Interviewer: How does a nanobody grip a site that mixes greasy side chains, polar groups and exposed backbone? The target is a YCII-related domain-containing protein from Sordariomycetes.

Its sequence is: MPGQNDFLVQIPDQENALQKRMANIGAHLAHNKPLLEQGTLILSGPTLTRHPDTPAEGLSITGSVLILRTGTEEEVRRMLAKDPLAKVGVWNMDRVTVTPYRCGLWRPY

The starting nanobody is: EVQLVESGGGLVQAGGSLRLSCVASGINAGINMAAWYRQPPGNERDWVATIIYAAKYYADSVKGRFTVSRDNAKNTLYLQMNSLEPEDTATYYCWDLKRFIWGQGTLVTVSS

Designer: It has to cover nonpolar surface without stranding polar groups. All structures and outcomes here are computed, not measured. Numbering runs sequentially along each chain, with no antibody scheme. The site spans the target's helical stretch from L18 to K33 and its loop from P55 to L59.

Interviewer: The first step makes the binder replacements A54->M and L97->F. In CDR2, A54 rests on target P55 and A56; in CDR3, L97 meets target I25.

Designer: The variant ranks worse than the start and has no reliable pose. Added bulk may crowd either spot.

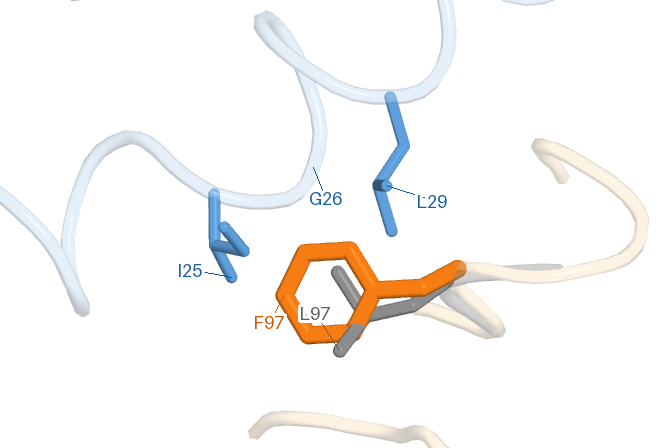
L97->F is overlaid on the earlier pose near target I25, G26 and L29, with the old side chain gray, the new orange and the target blue. In every panel, a dashed line is a polar contact in that particular model; the text counts only contacts that most of the models share.

Interviewer: What about A54->P, A55->N and Y57->D? Binder A55 skims the target loop beside A54, while Y57 covers target L18, M22 and G58 and hydrogen-bonds to L59's backbone.

Designer: That scores far below the start, with the binder's placement uncertain. Trading an aromatic ring for a charge beside nonpolar residues could be costly, as could proline's rigidity.

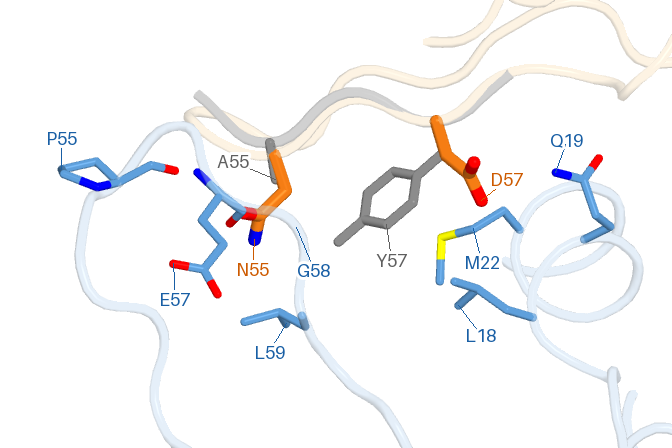
Y57->D and A55->N are overlaid on the earlier pose near target L18, M22 and L59.

Interviewer: And A54->G, A55->G and F100->L? The alanines face the target loop, and F100 lies against target L29, A30 and K33.

Designer: This outperforms the start in silico by a wide margin and becomes the current lead. The glycines only graze the loop, and L100 keeps target L29 and K33. Binder T50 and I52 now press on target M22, and binder W95 on target G26. Smaller residues may let the helix sit closer, though no single replacement can take the credit.

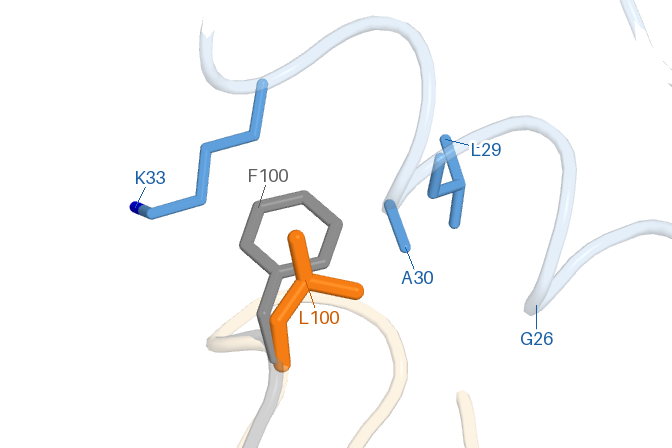
F100->L is shown near target L29, A30 and K33, with the old binder overlaid on the new pose.

Interviewer: From there, T50->W and G54->F. T50 touches target M22 and hydrogen-bonds to its backbone; G54 brushes the loop.

Designer: It ranks far worse than the current lead. W50 keeps the bond and reaches target I25 and G26, but F54 finds no stable partner. The pose shifts, parting binder I52 from target M22 and binder L100 from target L29, perhaps to accommodate the rings.

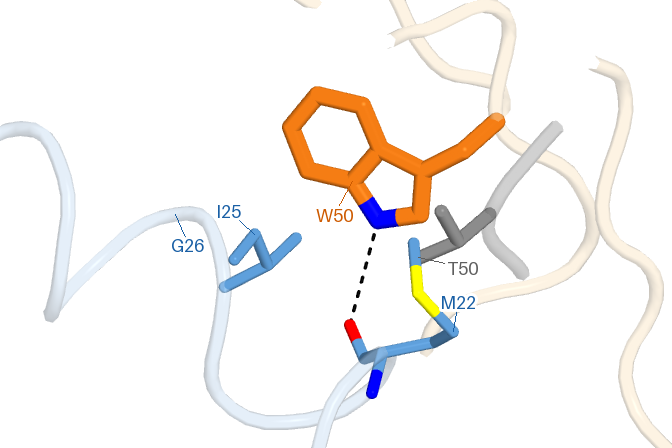
T50->W is shown beside target M22, I25 and G26.

Interviewer: How about T50->D, G55->A and Y57->G? T50 and Y57 both contact target M22, and G55 skims the loop.

Designer: The result falls far below the current lead, without a dependable pose. I suspect that stripping a ring from M22 and placing a charge nearby spoils its nonpolar cover.

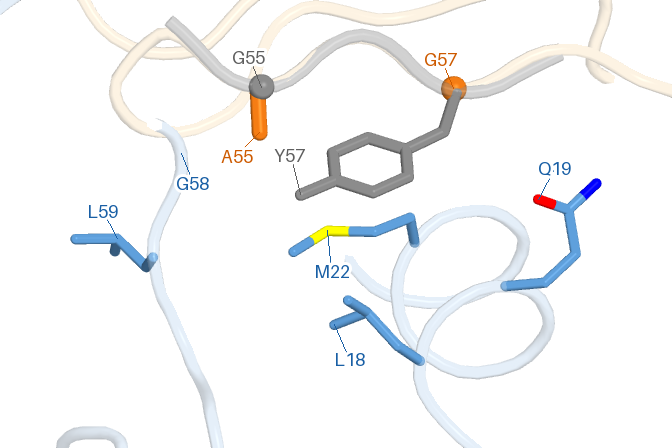
Y57->G and G55->A are overlaid on the earlier pose near target L18, M22 and G58.

Interviewer: Next come G55->E, Y57->K and L97->F. G55 borders the loop, Y57 covers target L18 and M22, and L97 now only grazes target I25, G26 and L29.

Designer: They underperform badly in silico, and no clear pose emerges. Glutamate may repel target E57, and lysine may suit the greasy patch poorly.

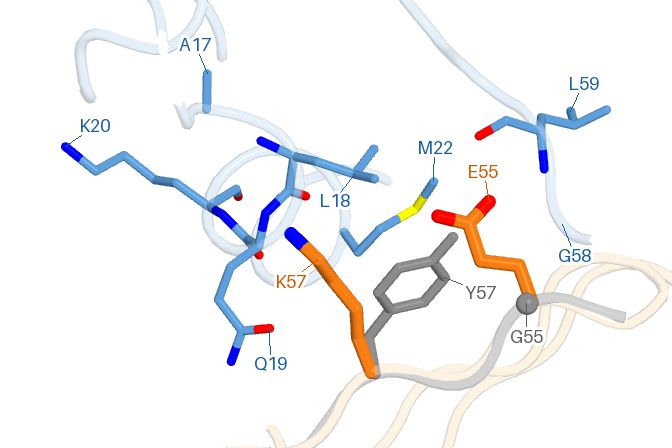
Y57->K and G55->E are overlaid on the earlier pose near target L18, M22 and L59.

Interviewer: What of Y53->R, L97->D and L100->R? Y53 brushes target P55, L97 skims the helix, and L100 leans on target L29 and K33.

Designer: That ranks far worse. R53 meets target P52 and L59 and hydrogen-bonds to the backbone of T54 and E57, but D97 and R100 hardly reach the helix. Charges probably fit poorly around target L29, and arginine may repel target K33.

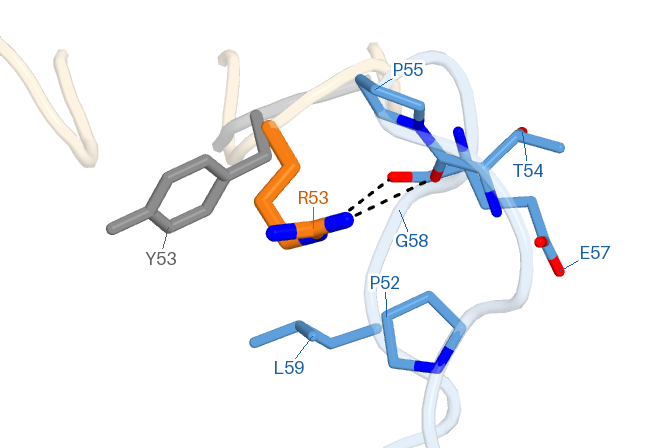
Y53->R is shown with target P52, T54, E57 and L59.

Interviewer: Then I52->A and G54->F, where I52 rests on target M22 and G54 lightly meets the loop?

Designer: The pair scores far below the current lead. F54 contacts target M22, G58 and L59, with backbone hydrogen bonds to the latter two. However, A52 loses touch and binder T50 stops packing against M22, so the ring may be displacing a better arrangement.

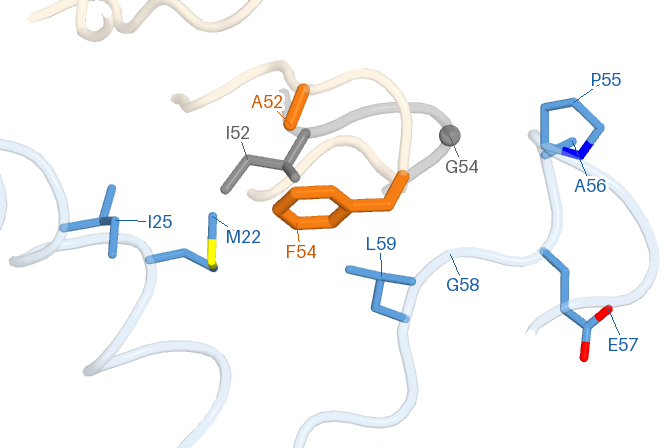
G54->F and I52->A are shown near target M22, G58 and L59.

Interviewer: And Y53->L with G54->M? Both old residues graze target P55.

Designer: This ranks worse. M54 settles against P55, while L53 makes no lasting contact. Those contacts don't explain the drop.

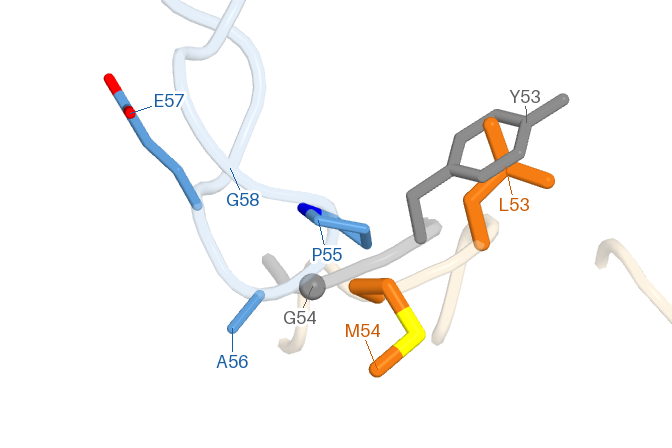
G54->M and Y53->L are shown by target P55 and A56.

Interviewer: Consider Y57->R and L100->I. Y57 sits on target L18 and M22, and L100 on target L29 and K33.

Designer: It underperforms heavily in silico and yields no trustworthy pose. Charge at 57 is again a suspect, though isoleucine's different branching could also matter.

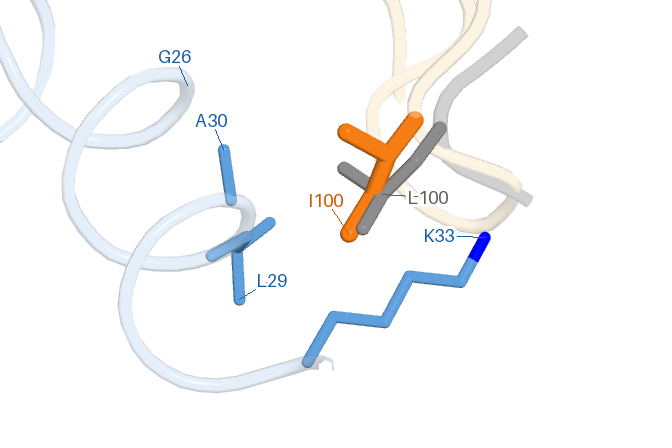
L100->I is shown near target L29, A30 and K33.

Interviewer: What happens with G55->I and Y58->L? G55 skims the loop, and Y58's backbone hydrogen-bonds to target Q19.

Designer: The design scores below the current lead. L58 keeps that bond, which needs no particular side chain. I55 reaches target G58 and L59, but binder T50 and I52 lose their packing on target M22, as though the loop contact props them away.

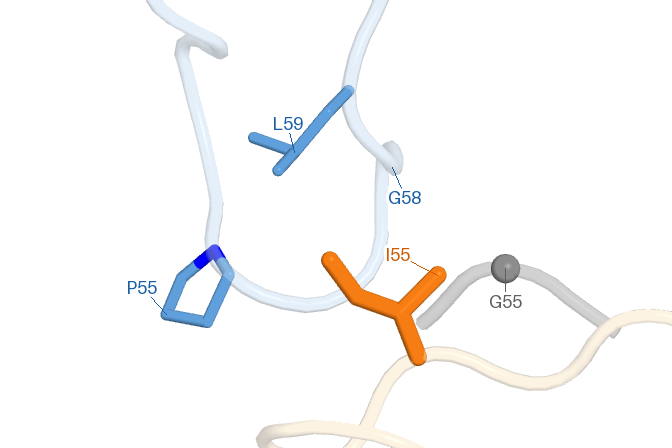
G55->I is shown beside target P55, G58 and L59.

Interviewer: Now G54->A, G55->A and L100->V. The glycines brush the loop, and L100 contacts target L29 and K33.

Designer: It ranks about level, so the current lead stays. A54 rests on target P55 and A56, V100 moves to target A30, and binder R99's backbone bonds to target K33. Alanines are apparently tolerable in this combination.

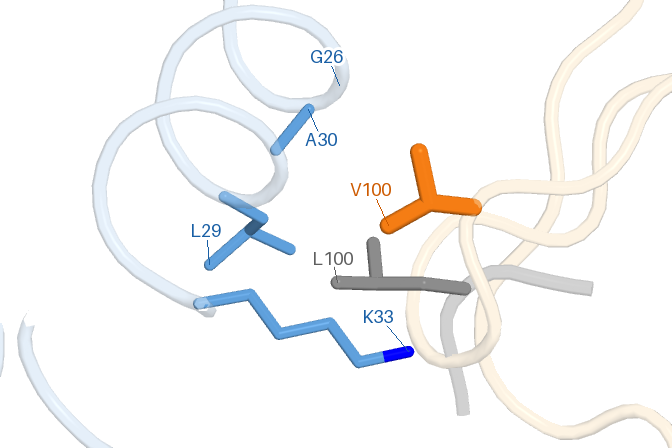
L100->V is shown near target L29, A30 and K33.

Interviewer: And Y53->F with Y57->T? Y53 grazes target P55, while Y57 covers target L18 and M22.

Designer: The ranking is essentially unchanged, and neither is kept. F53 still brushes P55, and T57 lies against target Q19 and M22. A ring at 57 therefore seems optional if an uncharged side chain still covers M22.

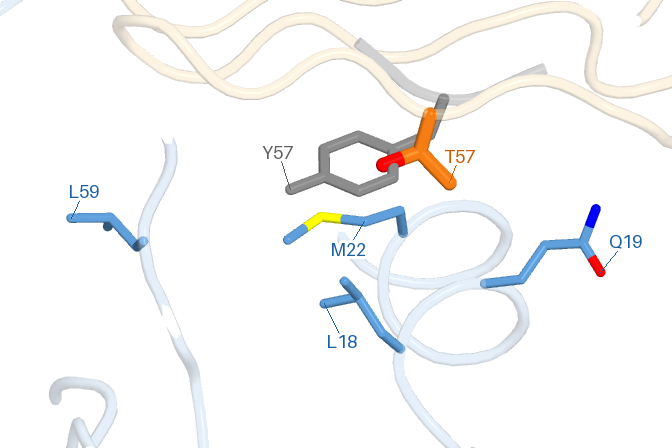
Y57->T is shown with target L18, Q19 and M22.

Interviewer: Take Y53->S, G55->W and W95->T. The first two skim the loop, and W95 lies over target G26.

Designer: That scores far below the current lead. W55 spreads across the loop, but S53 and T95 make no stable contact. At target M22, binder T50 loses its hydrogen bond and I52 its packing. Loop coverage probably cannot replace that grip, or a ring over the flat surface that glycine leaves.

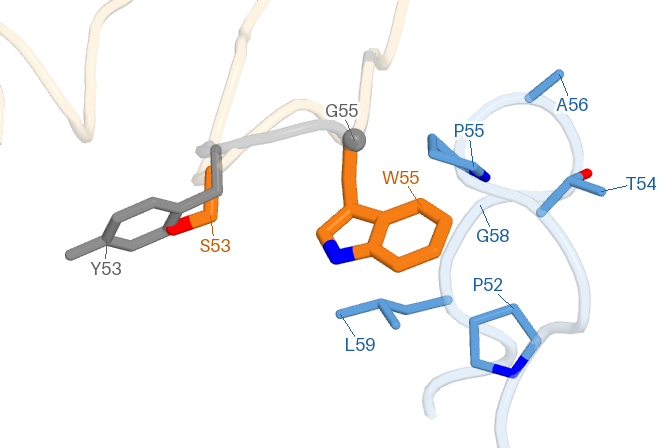
G55->W and Y53->S are shown near target P52, P55 and L59, with the old binder overlaid on the new pose.

Interviewer: How do I52->V and K98->I fare? I52 touches target M22, and K98 has no regular target partner.

Designer: They outperform the current lead in silico and are carried forward. V52 keeps M22, and I98 remains out of contact. In this model, binder G54 makes a backbone hydrogen bond with target P55, and binder K63 bonds to target Q19. Valine may allow a snugger fit, but its effect can't be separated from I98's.

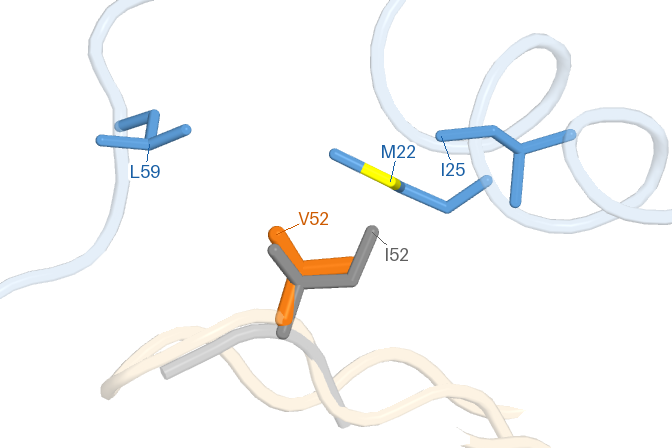
I52->V is shown beside target M22, I25 and L59.

Interviewer: What about V52->I, G54->A and G55->A? V52 meets target M22, G54 bonds to target P55, and G55 skims target E57 and G58.

Designer: This ranks far worse than the current lead. I52 still touches M22 and A54 rests against the loop, but the P55 hydrogen bond is gone, as is the one from binder K63 to target Q19. Since alanines were tolerated earlier, their cost likely depends on the surrounding residues.

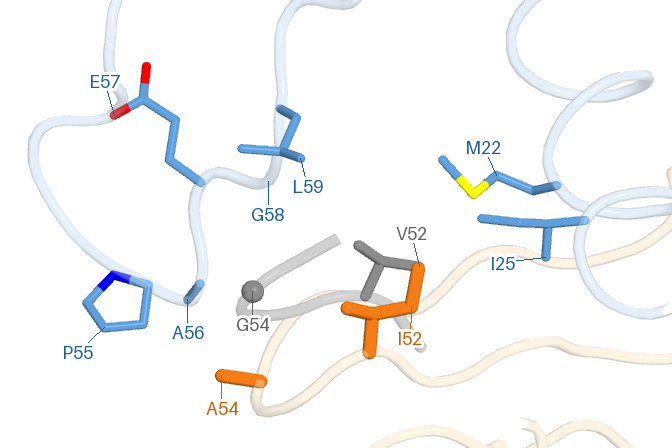
G54->A and V52->I are shown near target M22, P55 and A56.

Interviewer: Then Y53->V, G55->A and L97->F? The first two brush the loop, and L97 grazes target I25, G26 and L29.

Designer: The variant scores far lower, with its pose unresolved. Each design carrying F97 has lacked a reliable pose, which suggests crowding, although it never appears alone.

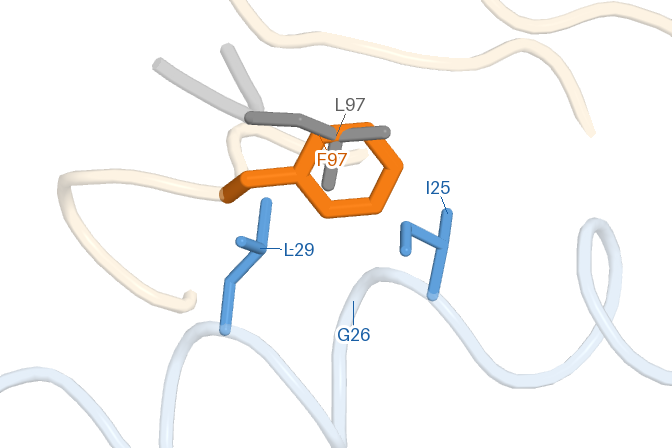
L97->F is shown near target I25, G26 and L29.

Interviewer: And M33->A, G55->A and L100->E? M33, in CDR1, brushes target I25 and L29, G55 borders the loop, and L100 leans on target L29 and K33.

Designer: It underperforms sharply in silico, and no placement is convincing. Glutamate might pair with K33, but it would probably cover L29 poorly.

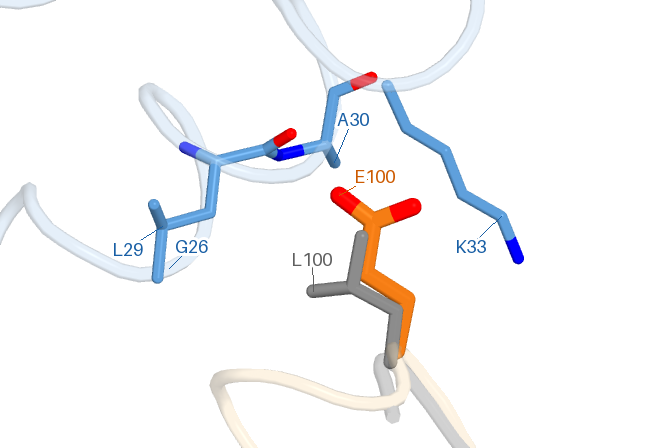
L100->E is overlaid on the earlier pose near target L29, A30 and K33.

Interviewer: What of M33->L, G55->F and L100->V? M33 and L100 both meet target L29, lightly in M33's case, and G55 skims target E57 and G58.

Designer: That ranks far worse. L33 loses contact, V100 touches target A30 and K33, and F55 lies across the loop. Binder T50 and V52 stop packing on target M22, and binder K63 releases target Q19. As with isoleucine and tryptophan, bulk at 55 seems to pull the binder off M22.

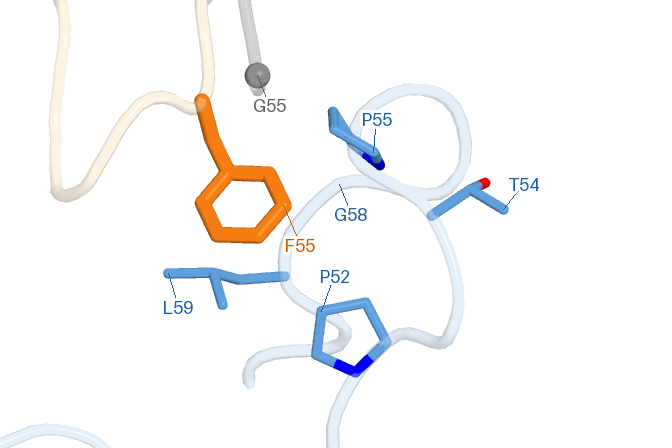
G55->F is shown with target P52, P55, G58 and L59.

Interviewer: Which design comes out best overall?

Designer: The one carrying I52->V, A54->G, A55->G, K98->I and F100->L. It ranks far better than the start, and its predicted interface is moderately confident.

Its sequence is: EVQLVESGGGLVQAGGSLRLSCVASGINAGINMAAWYRQPPGNERDWVATIVYGGKYYADSVKGRFTVSRDNAKNTLYLQMNSLEPEDTATYYCWDLIRLIWGQGTLVTVSS

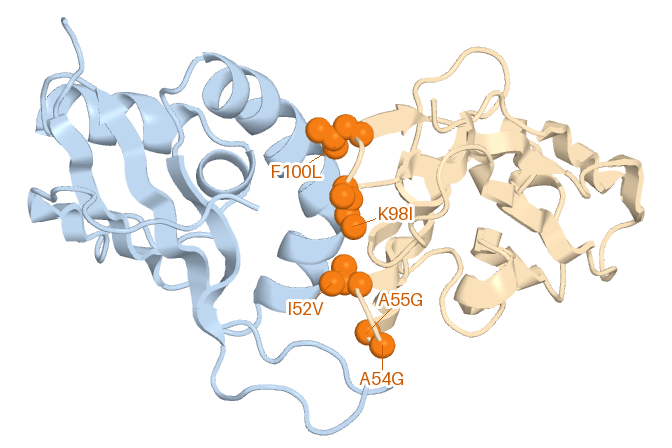
The final complex shows the target in pale blue, the binder in pale orange and the side chains changed from the start as orange spheres.

Interviewer: So what does this target want from a binder?

Designer: The predictions favor close, uncharged cover for target M22, supplied by binder W47, T50, V52 and Y57, with T50 also hydrogen-bonding to its backbone. Target Q19 takes polar partners: binder D60, K63 and the backbone of Y58. Farther along, the models favor binder W95's flat ring over target G26 and A30, and a modest aliphatic residue at 100 by target L29 and K33.

Binder positions 54 and 55 do best when small, preferably glycine. Avoid bulk there, even when it adds loop contacts, and be wary of phenylalanine at 97 or charge at 50, 57, 97 and 100. Because the replacements came in groups, these are inferred preferences for predicted binding.